User: What surface does this minibinder cover? The target is the catalytic core domain of a class II histidyl-tRNA synthetase-like protein from Pseudomonadota.

Target: MLSQMYVFPDKKGRQLCLRPEATATVQLLADKHFKQKKNLKLWYFERCWRYEKPQEGRYREFFQFGVEIINPDNPACRAELLAMAEQMVALKTGAYEVASSVKRGLDYYTEAGFEISVPALGAQKQVVGGGSYQQGIGFGLGFDRLMLCNT

Starting binder: EEEEEEIYERGGKIFIYLGGNNDYFLIFAFENFEEVLKHLKLVMKLYKKVEKEKKEAKDEDEEDEEKFFEKLMKLLADYLLKQ

In silico complex, binder last:
């Protein structure tokens, strides 16, 4: 049951940028155990994998601090999560940039995401990625990159 | 494949433990943002503690990230479950 979630490691969708297996795990647990709960707020800290060299099958492990709201019933949830992510990044640096997309609902249902980047980190500057999915809304914070943000 | 998830309620908080095949996934419920910030600060502190202990032990195998993660997660779980 839960072990089935760990047997899908090599789908090409394992582009583990800021949408890790951890979010899929949370969604499955919510569907099984928390289907009746509204506005359930969860956090976790977990290992995730990212293709480092996809042609060679190499994976890089990193740590993610995740925050999810399951079955949200508050229209301000996205803004609350973004503000929360900003304050988390601000624990290490005030020099960050927020990128978000405002899409018309009919034309682009999955484009309400947000990202937080820290330019001082260089090419790998994205620290937070978040957005809506079927059972909720959430973000993942790349913990390793956050810890590199020394001020 | 007899490993099952355990859902834990203690002090009004929900804790989820996923056991089996050495896979652990702890999920915690929260009510307000200040709780989550406190938890992130805790993880940062524990991360630095484990990192310092690794350096003092003169362990040159930096590729043993699994042991690092396991130690960190154990410390975090011990702290949160003792509340």
């Amino acid at each position: 049951m839960l072990s089935q979630m760990y047997v899908f490691p090599d789908k090409k969708g394992r582009q583990l940028c800021l949408r890790p297996e951890a979010t899929a795990t949370v969604q499955l647990l919510a569907d099984k155990h928390f289907k009746q709960k509204k506005n359930l707020k969860l956090w976790y800290f977990e290992r995730c994998w990212r293709y480092e060299k996809p042609q060679e099958g190499r994976y890089r492990e990193f740590f993610q601090f995740g925050v999810e709201i399951i079955n949200p019933d508050n229209p301000a949830c996205r803004a609350e999560l973004l503000a929360m992510a900003e304050q988390m990044v601000a624990l290490k640096t005030g020099a960050y940039e927020v990128a978000s997309s405002v899409k018309r609902g009919l034309d682009y249902y999955t484009e309400a995401g947000f990202e937080i980047s820290v330019p001082a980190l260089g090419a790998q500057k994205q620290v937070v990625g978040g957005g809506s999915y079927q059972q909720g809304i959430g973000f993942g914070l790349g913990f390793d990159r956050l810890m590199l943000c020394n001020t | 494949e007899e490993e099952e998830e355990e859902i834990y309620e203690r002090g009004g908080k929900i804790f989820i433990y996923l056991g089996g095949n050495n896979d652990y996934f702890l999920i915690f419920a929260f009510e307000n943002f200040e709780e989550v910030l406190k938890h992130l600060k805790l993880v940062m502190k524990l991360y630095k503690k484990v990192e310092k202990e690794k350096k003092e032990a003169k362990d040159e195998d930096e590729e043993d990230e699994e042991k690092f993660f396991e130690k960190l997660m154990k410390l975090l779980a011990d702290y949160l479950l003792k509340q």

Model: It covers a largely hydrophobic face, pairing a strand with target K41 and W43 and laying two helices over the neighboring strands and helices. All structures and effects here are computed, and none is confirmed by experiment. Residues are the binder's unless marked as the target's.

User: What does F15Y+I27L+F28V do?

Model: It is expected to enhance affinity and becomes the baseline. Y15 gains contact with target F34 and L42, while L27 adds target F34 and Y44, plausibly filling out a hydrophobic cluster. V28 keeps the backbone hydrogen bond to target W43.

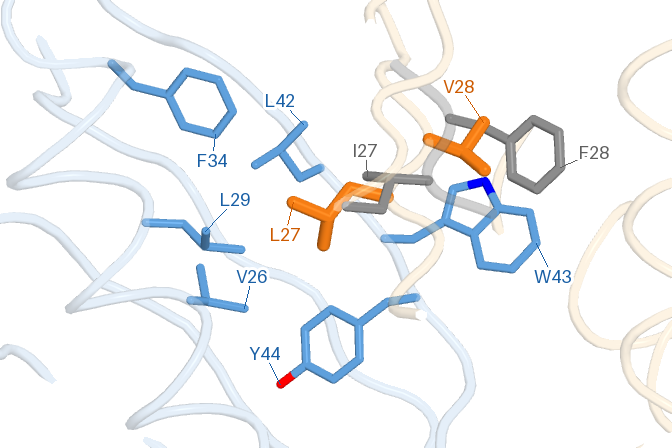
I27L+F28V near target F34, L42, W43 and Y44, with old side chains gray, new ones orange and the target blue. Here and below, any dashes link polar atoms that lie close in one sampled model; some don't hold up in repeat predictions, and the text doesn't count them.

User: And L26S+L40F+M44N?

Model: A large drop in affinity is expected. F40 keeps leucine's partners, and S26 makes a backbone hydrogen bond to target E46. The short, polar N44 loses target L91, K92, L146 and M147, probably leaving that greasy patch unfilled.

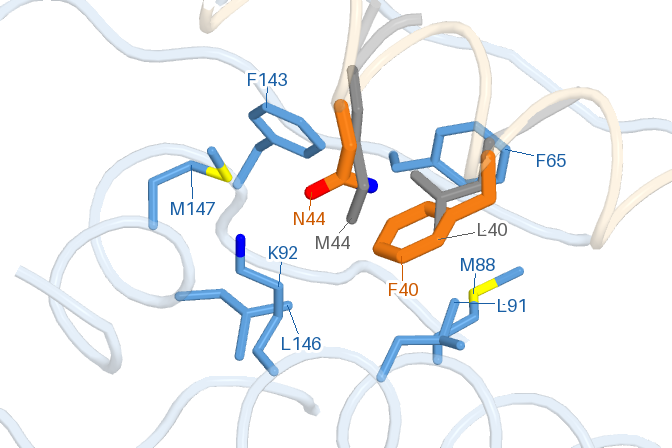
L40F+M44N with target F65, L91, F143 and M147.

User: How does F30I+L40A+L72Q+L80M fare?

Model: It is predicted to destabilize the complex. The pose shifts, and I30 loses target V67, A40 loses target L91, L141 and F143, and Q72 leaves target F45. Thinner hydrophobic packing is the likely cost.

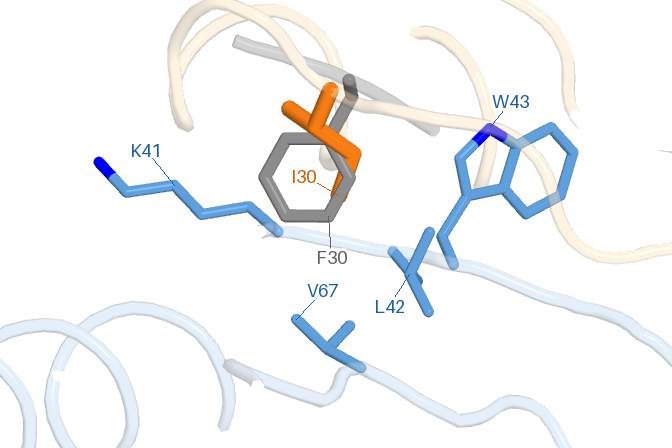
F30I beside target K41, L42, W43 and V67.

User: What about L40A+Y47H+E63D+E66I?

Model: This mutant is predicted to destabilize the complex severely. Its pose is too uncertain to read contacts from. In the baseline, L40 and Y47 both cover target F143, so shrinking them may uncover it.

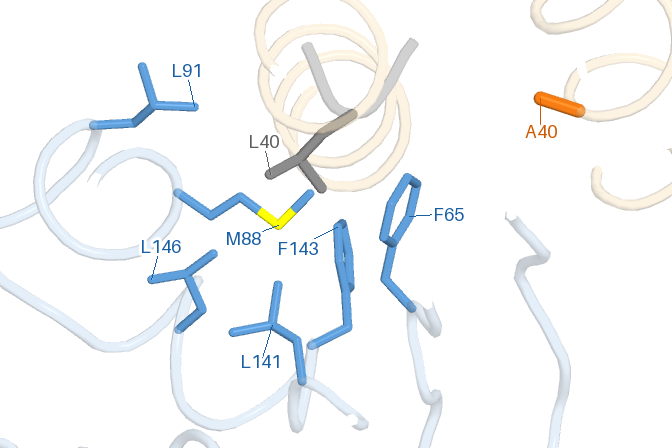
L40A laid onto the baseline pose, with target F65, M88 and F143.

User: And E31A+E34P+L37Y+E66M?

Model: Affinity is expected to fall sharply, again with no reliable placement. Proline may distort the first helix, and tyrosine may crowd the space L37 fills against target M84, Q87 and M88.

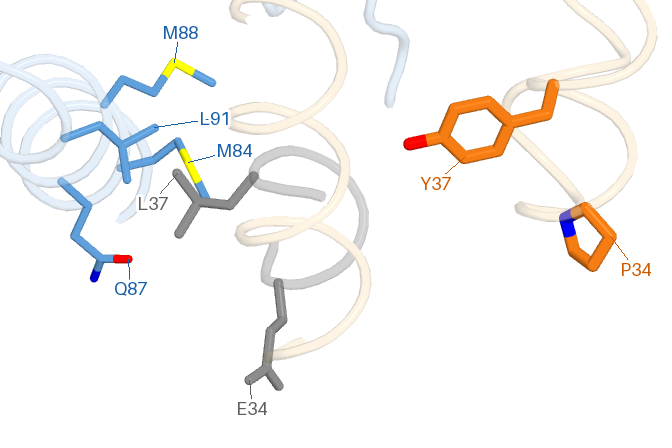
L37Y+E34P laid onto the baseline pose, near target M84, Q87 and M88.

User: What happens with L18S+N21K+V28A?

Model: It is expected to reduce affinity. S18 and K21 make no lasting contact, and A28 still holds target W43. L27 loses target F34 and H39 its hydrogen bond to target W43, but the cause is unclear.

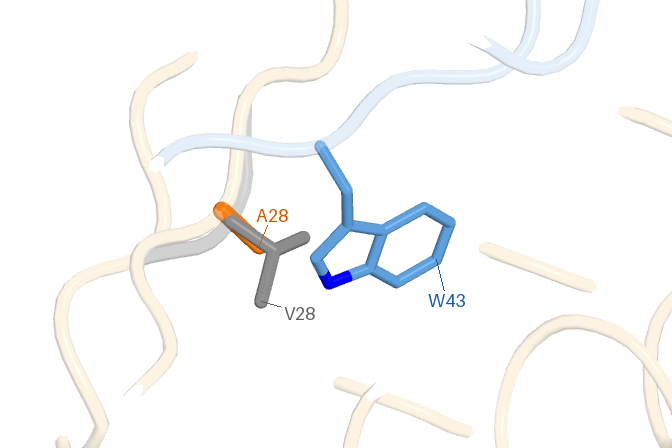
V28A against target W43.

User: What does E1M+Y24L+F69Y+M73Y do?

Model: It is predicted to stabilize the complex and becomes the baseline. In a shifted pose, Y69 stays against target R47 and F63 and adds hydrogen bonds to target D144 and the target E61 backbone. Y73 trades target F45 for target F63 and a hydrogen bond to target E46. Tyrosine's ring and hydroxyl seem suited to this mixed aromatic and acidic surface, though neither replacement is isolated.

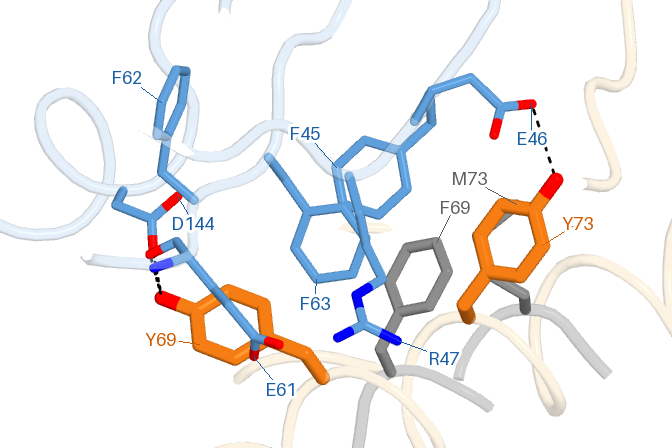
F69Y+M73Y among target E46, R47, E61, F63 and D144.

User: How about Y17R+F25V+F33V+Y69Q?

Model: Lower affinity is expected, probably from the combined loss of rings. R17 leaves target L29, V25 only grazes its old site, and V33 loses target Q87. Q69 retains just target F63, without tyrosine's hydrogen bonds.

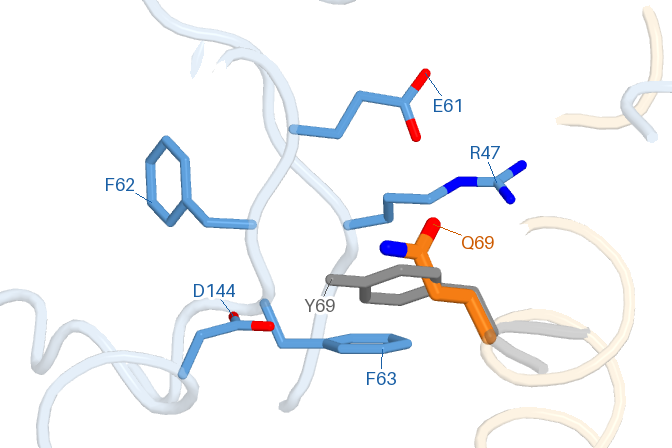
Y69Q with target R47, E61, F63 and D144.

User: And A29Q+E34K+L80A?

Model: This one is predicted to destabilize the complex. Q29 gains target L40, but A80 hardly reaches target W43, which leucine covers, and F30 loses target M84. Those losses may outweigh the gain.

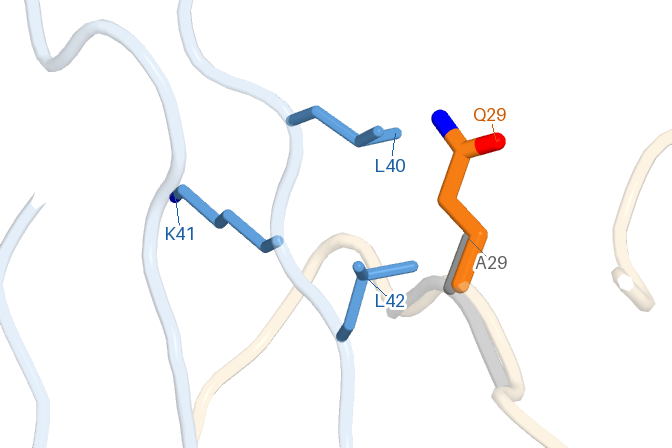
A29Q near target L40, K41 and L42.

User: What comes of Y15R+L26F+E65K?

Model: The replacements are expected to reduce affinity. F26 keeps the backbone bond to target E46. R15 gives up tyrosine's contacts with target F34, L40 and L42 and its hydrogen bond to target K37; a positive charge likely sits poorly among hydrophobic residues and a lysine.

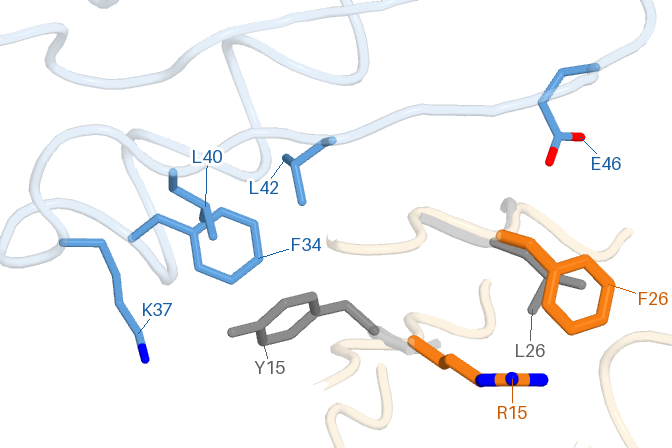
Y15R+L26F with target F34, K37, L42 and E46.

User: And F25M+L26V+V28F+E66N?

Model: The complex is predicted to be less stable. M25 keeps most of phenylalanine's partners but loses target R19. N66 gains a hydrogen bond to target R47, while Y69 loses its bond to target E61. No single cause stands out.

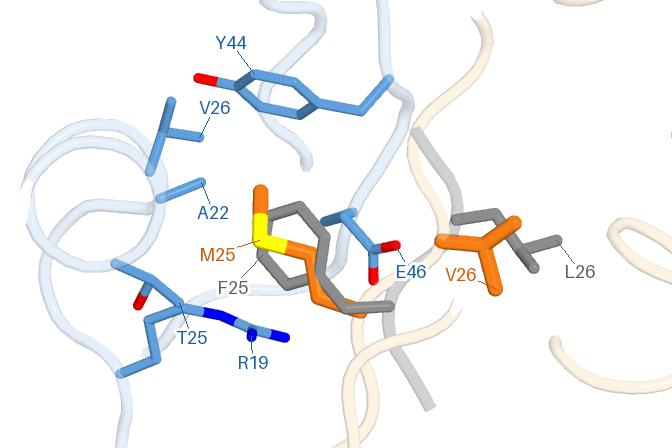
F25M+L26V near target R19, T25, Y44 and E46.

User: How does Y17V+F30L+L37E+E65K fare?

Model: It is expected to reduce affinity greatly. The pose shifts, with V17 leaving target L29, L30 losing target V67 and M84, and the charged E37 leaving target L91. Like isoleucine, leucine seems too short at position 30.

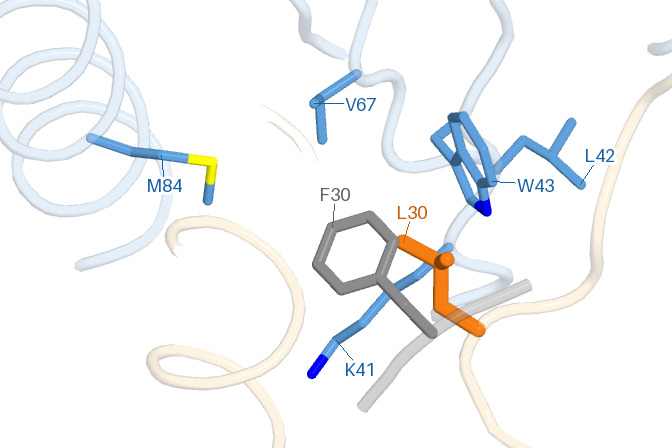
F30L beside target W43, V67 and M84.

User: What about V28I+K48R+E62R?

Model: Destabilization is predicted. I28 keeps valine's contacts, but R48 lies near target K92 and R62 near target R58, suggesting charge repulsion. Y15 also loses target F34 and K37.

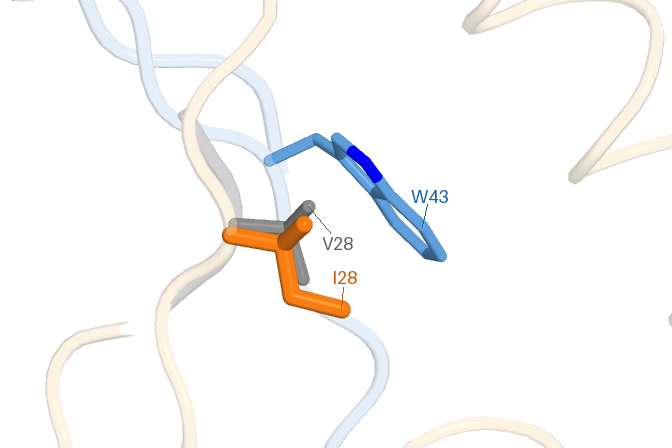
V28I against target W43.

User: And L27T+F33V+Y73D?

Model: This mutant is predicted to destabilize the complex strongly. T27 hydrogen-bonds to the target W43 backbone but abandons target F34, L42 and Y44, and V33 loses target Q87. D73 puts a negative charge beside target E46, probably turning a hydrogen bond into repulsion.

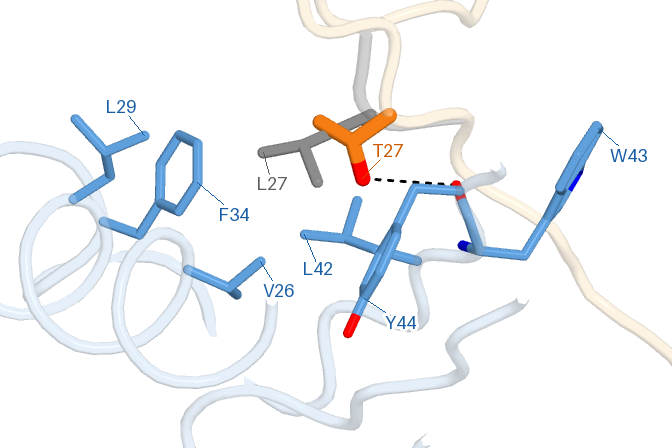
L27T with target F34, L42, W43 and Y44.

User: What does I7F+V28A+A29E+F33T do?

Model: Predicted affinity is about unchanged, so the baseline stays. F7 adds target L29 and E29 adds target L40, while T33 loses target Q87; these may cancel. A28 keeps its backbone bond, so a small residue can evidently be accommodated there.

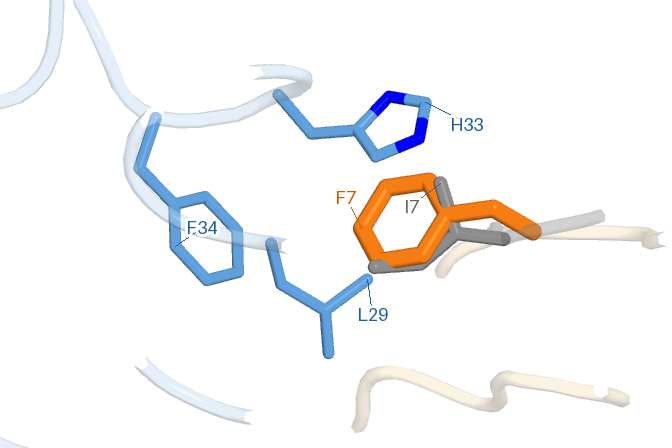
I7F near target L29, H33 and F34.

User: And I7F+F25L+V28A+Y73F?

Model: It is expected to reduce affinity. L25 loses target R19, A22 and V26, and F73 lacks the hydroxyl that bonds to target E46. These are the likelier causes, since the other replacements also occur in the preceding neutral mutant.

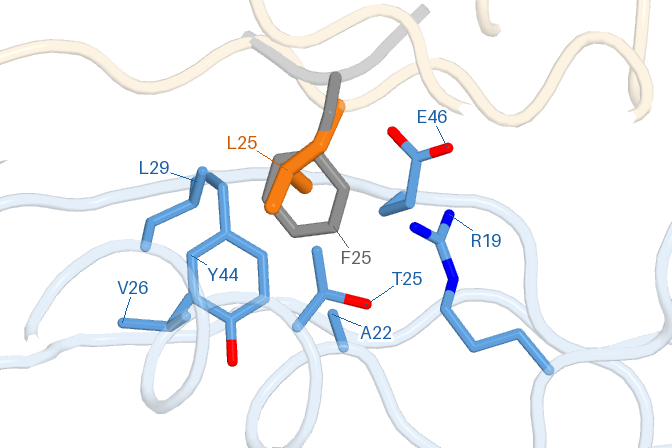
F25L with target R19, A22, V26 and Y44.

User: What happens with E2I+F25W+V28Y+E62F?

Model: A steep loss of affinity is expected. W25 gains target L29 and a hydrogen bond to target E46 but loses target R19 and Y44. Y28 keeps target W43, while Y15 loses target F34, K37 and L40. The bulkier rings may disturb how the sheet sits.

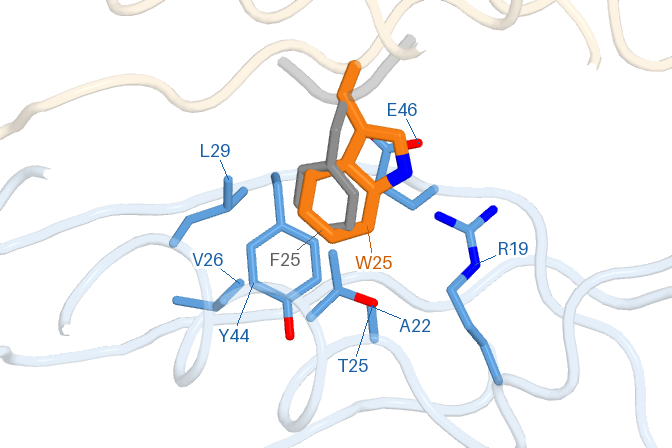
F25W among target R19, L29, Y44 and E46.

User: How about F25L+V28A+E35N+H39A?

Model: These are predicted to destabilize the complex. A28 and A39 still touch target W43, but L25 again loses target R19, A22 and V26, and Y69 loses its bond to target E61. Leucine probably underfills phenylalanine's site.

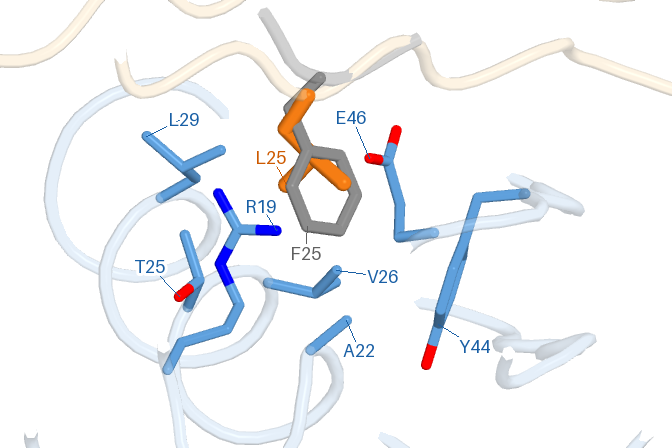
F25L beside target A22, T25, V26 and E46.

User: And E2N+I7Y+Y73K?

Model: Predicted stability is much the same, and the baseline stays. Y7 trades target F34 for target L29. K73 keeps target F63, bonds to the target F45 backbone and forms a salt bridge with target E46, plausibly substituting for tyrosine's hydrogen bond.

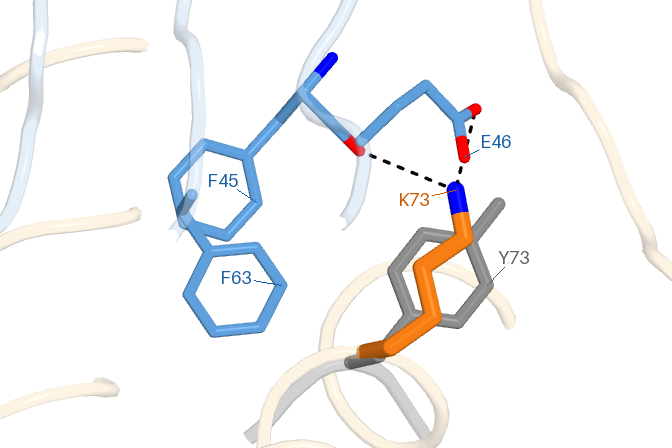
Y73K with target F45, E46 and F63.

User: Which design ranks highest, and what does this target want?

Model: The best carries F15Y+I27L+F28V and E1M+Y24L+F69Y+M73Y, and is expected to enhance affinity over the start, with a confidently modelled interface.

Final binder: MEEEEEIYERGGKIYIYLGGNNDLFLLVAFENFEEVLKHLKLVMKLYKKVEKEKKEAKDEDEEDEEKFYEKLYKLLADYLLKQ

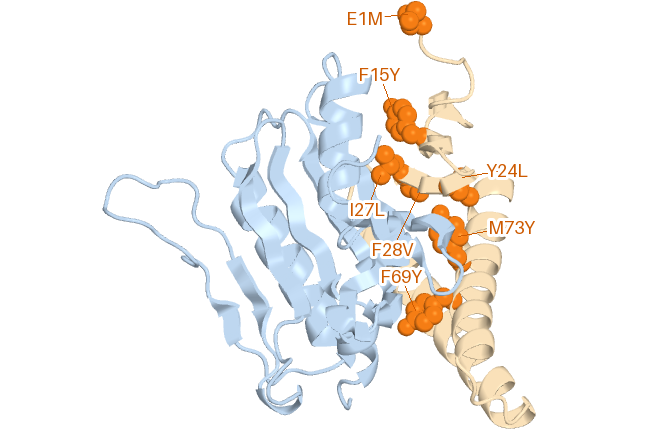
The final complex, with the target pale blue, the binder pale orange and side chains differing from the start as orange spheres.

Because replacements come in groups, each position's role is an inference. The predictions favor a strand that pairs with target K41 and W43 through the backbones of residues 30 and 28, with phenylalanine at 25 and 30 and a small side chain at 28. Y15 and L27 suit the patch around target F34 and L42.

On the first helix, they favor hydrophobic L37, L40 and M44, with Y47, over the surface spanning target L91, F143 and M147. On the second, they favor L72, L76 and L80 across target F45 and W43, tyrosine at 69 to reach target E61 and D144, and a hydrogen-bond donor such as tyrosine or lysine at 73, facing target E46.

They disfavor shrinking the main hydrophobic side chains or making them polar, resizing F25, proline within the first helix, an acid beside target E46, and arginine near target K37, R58 or K92.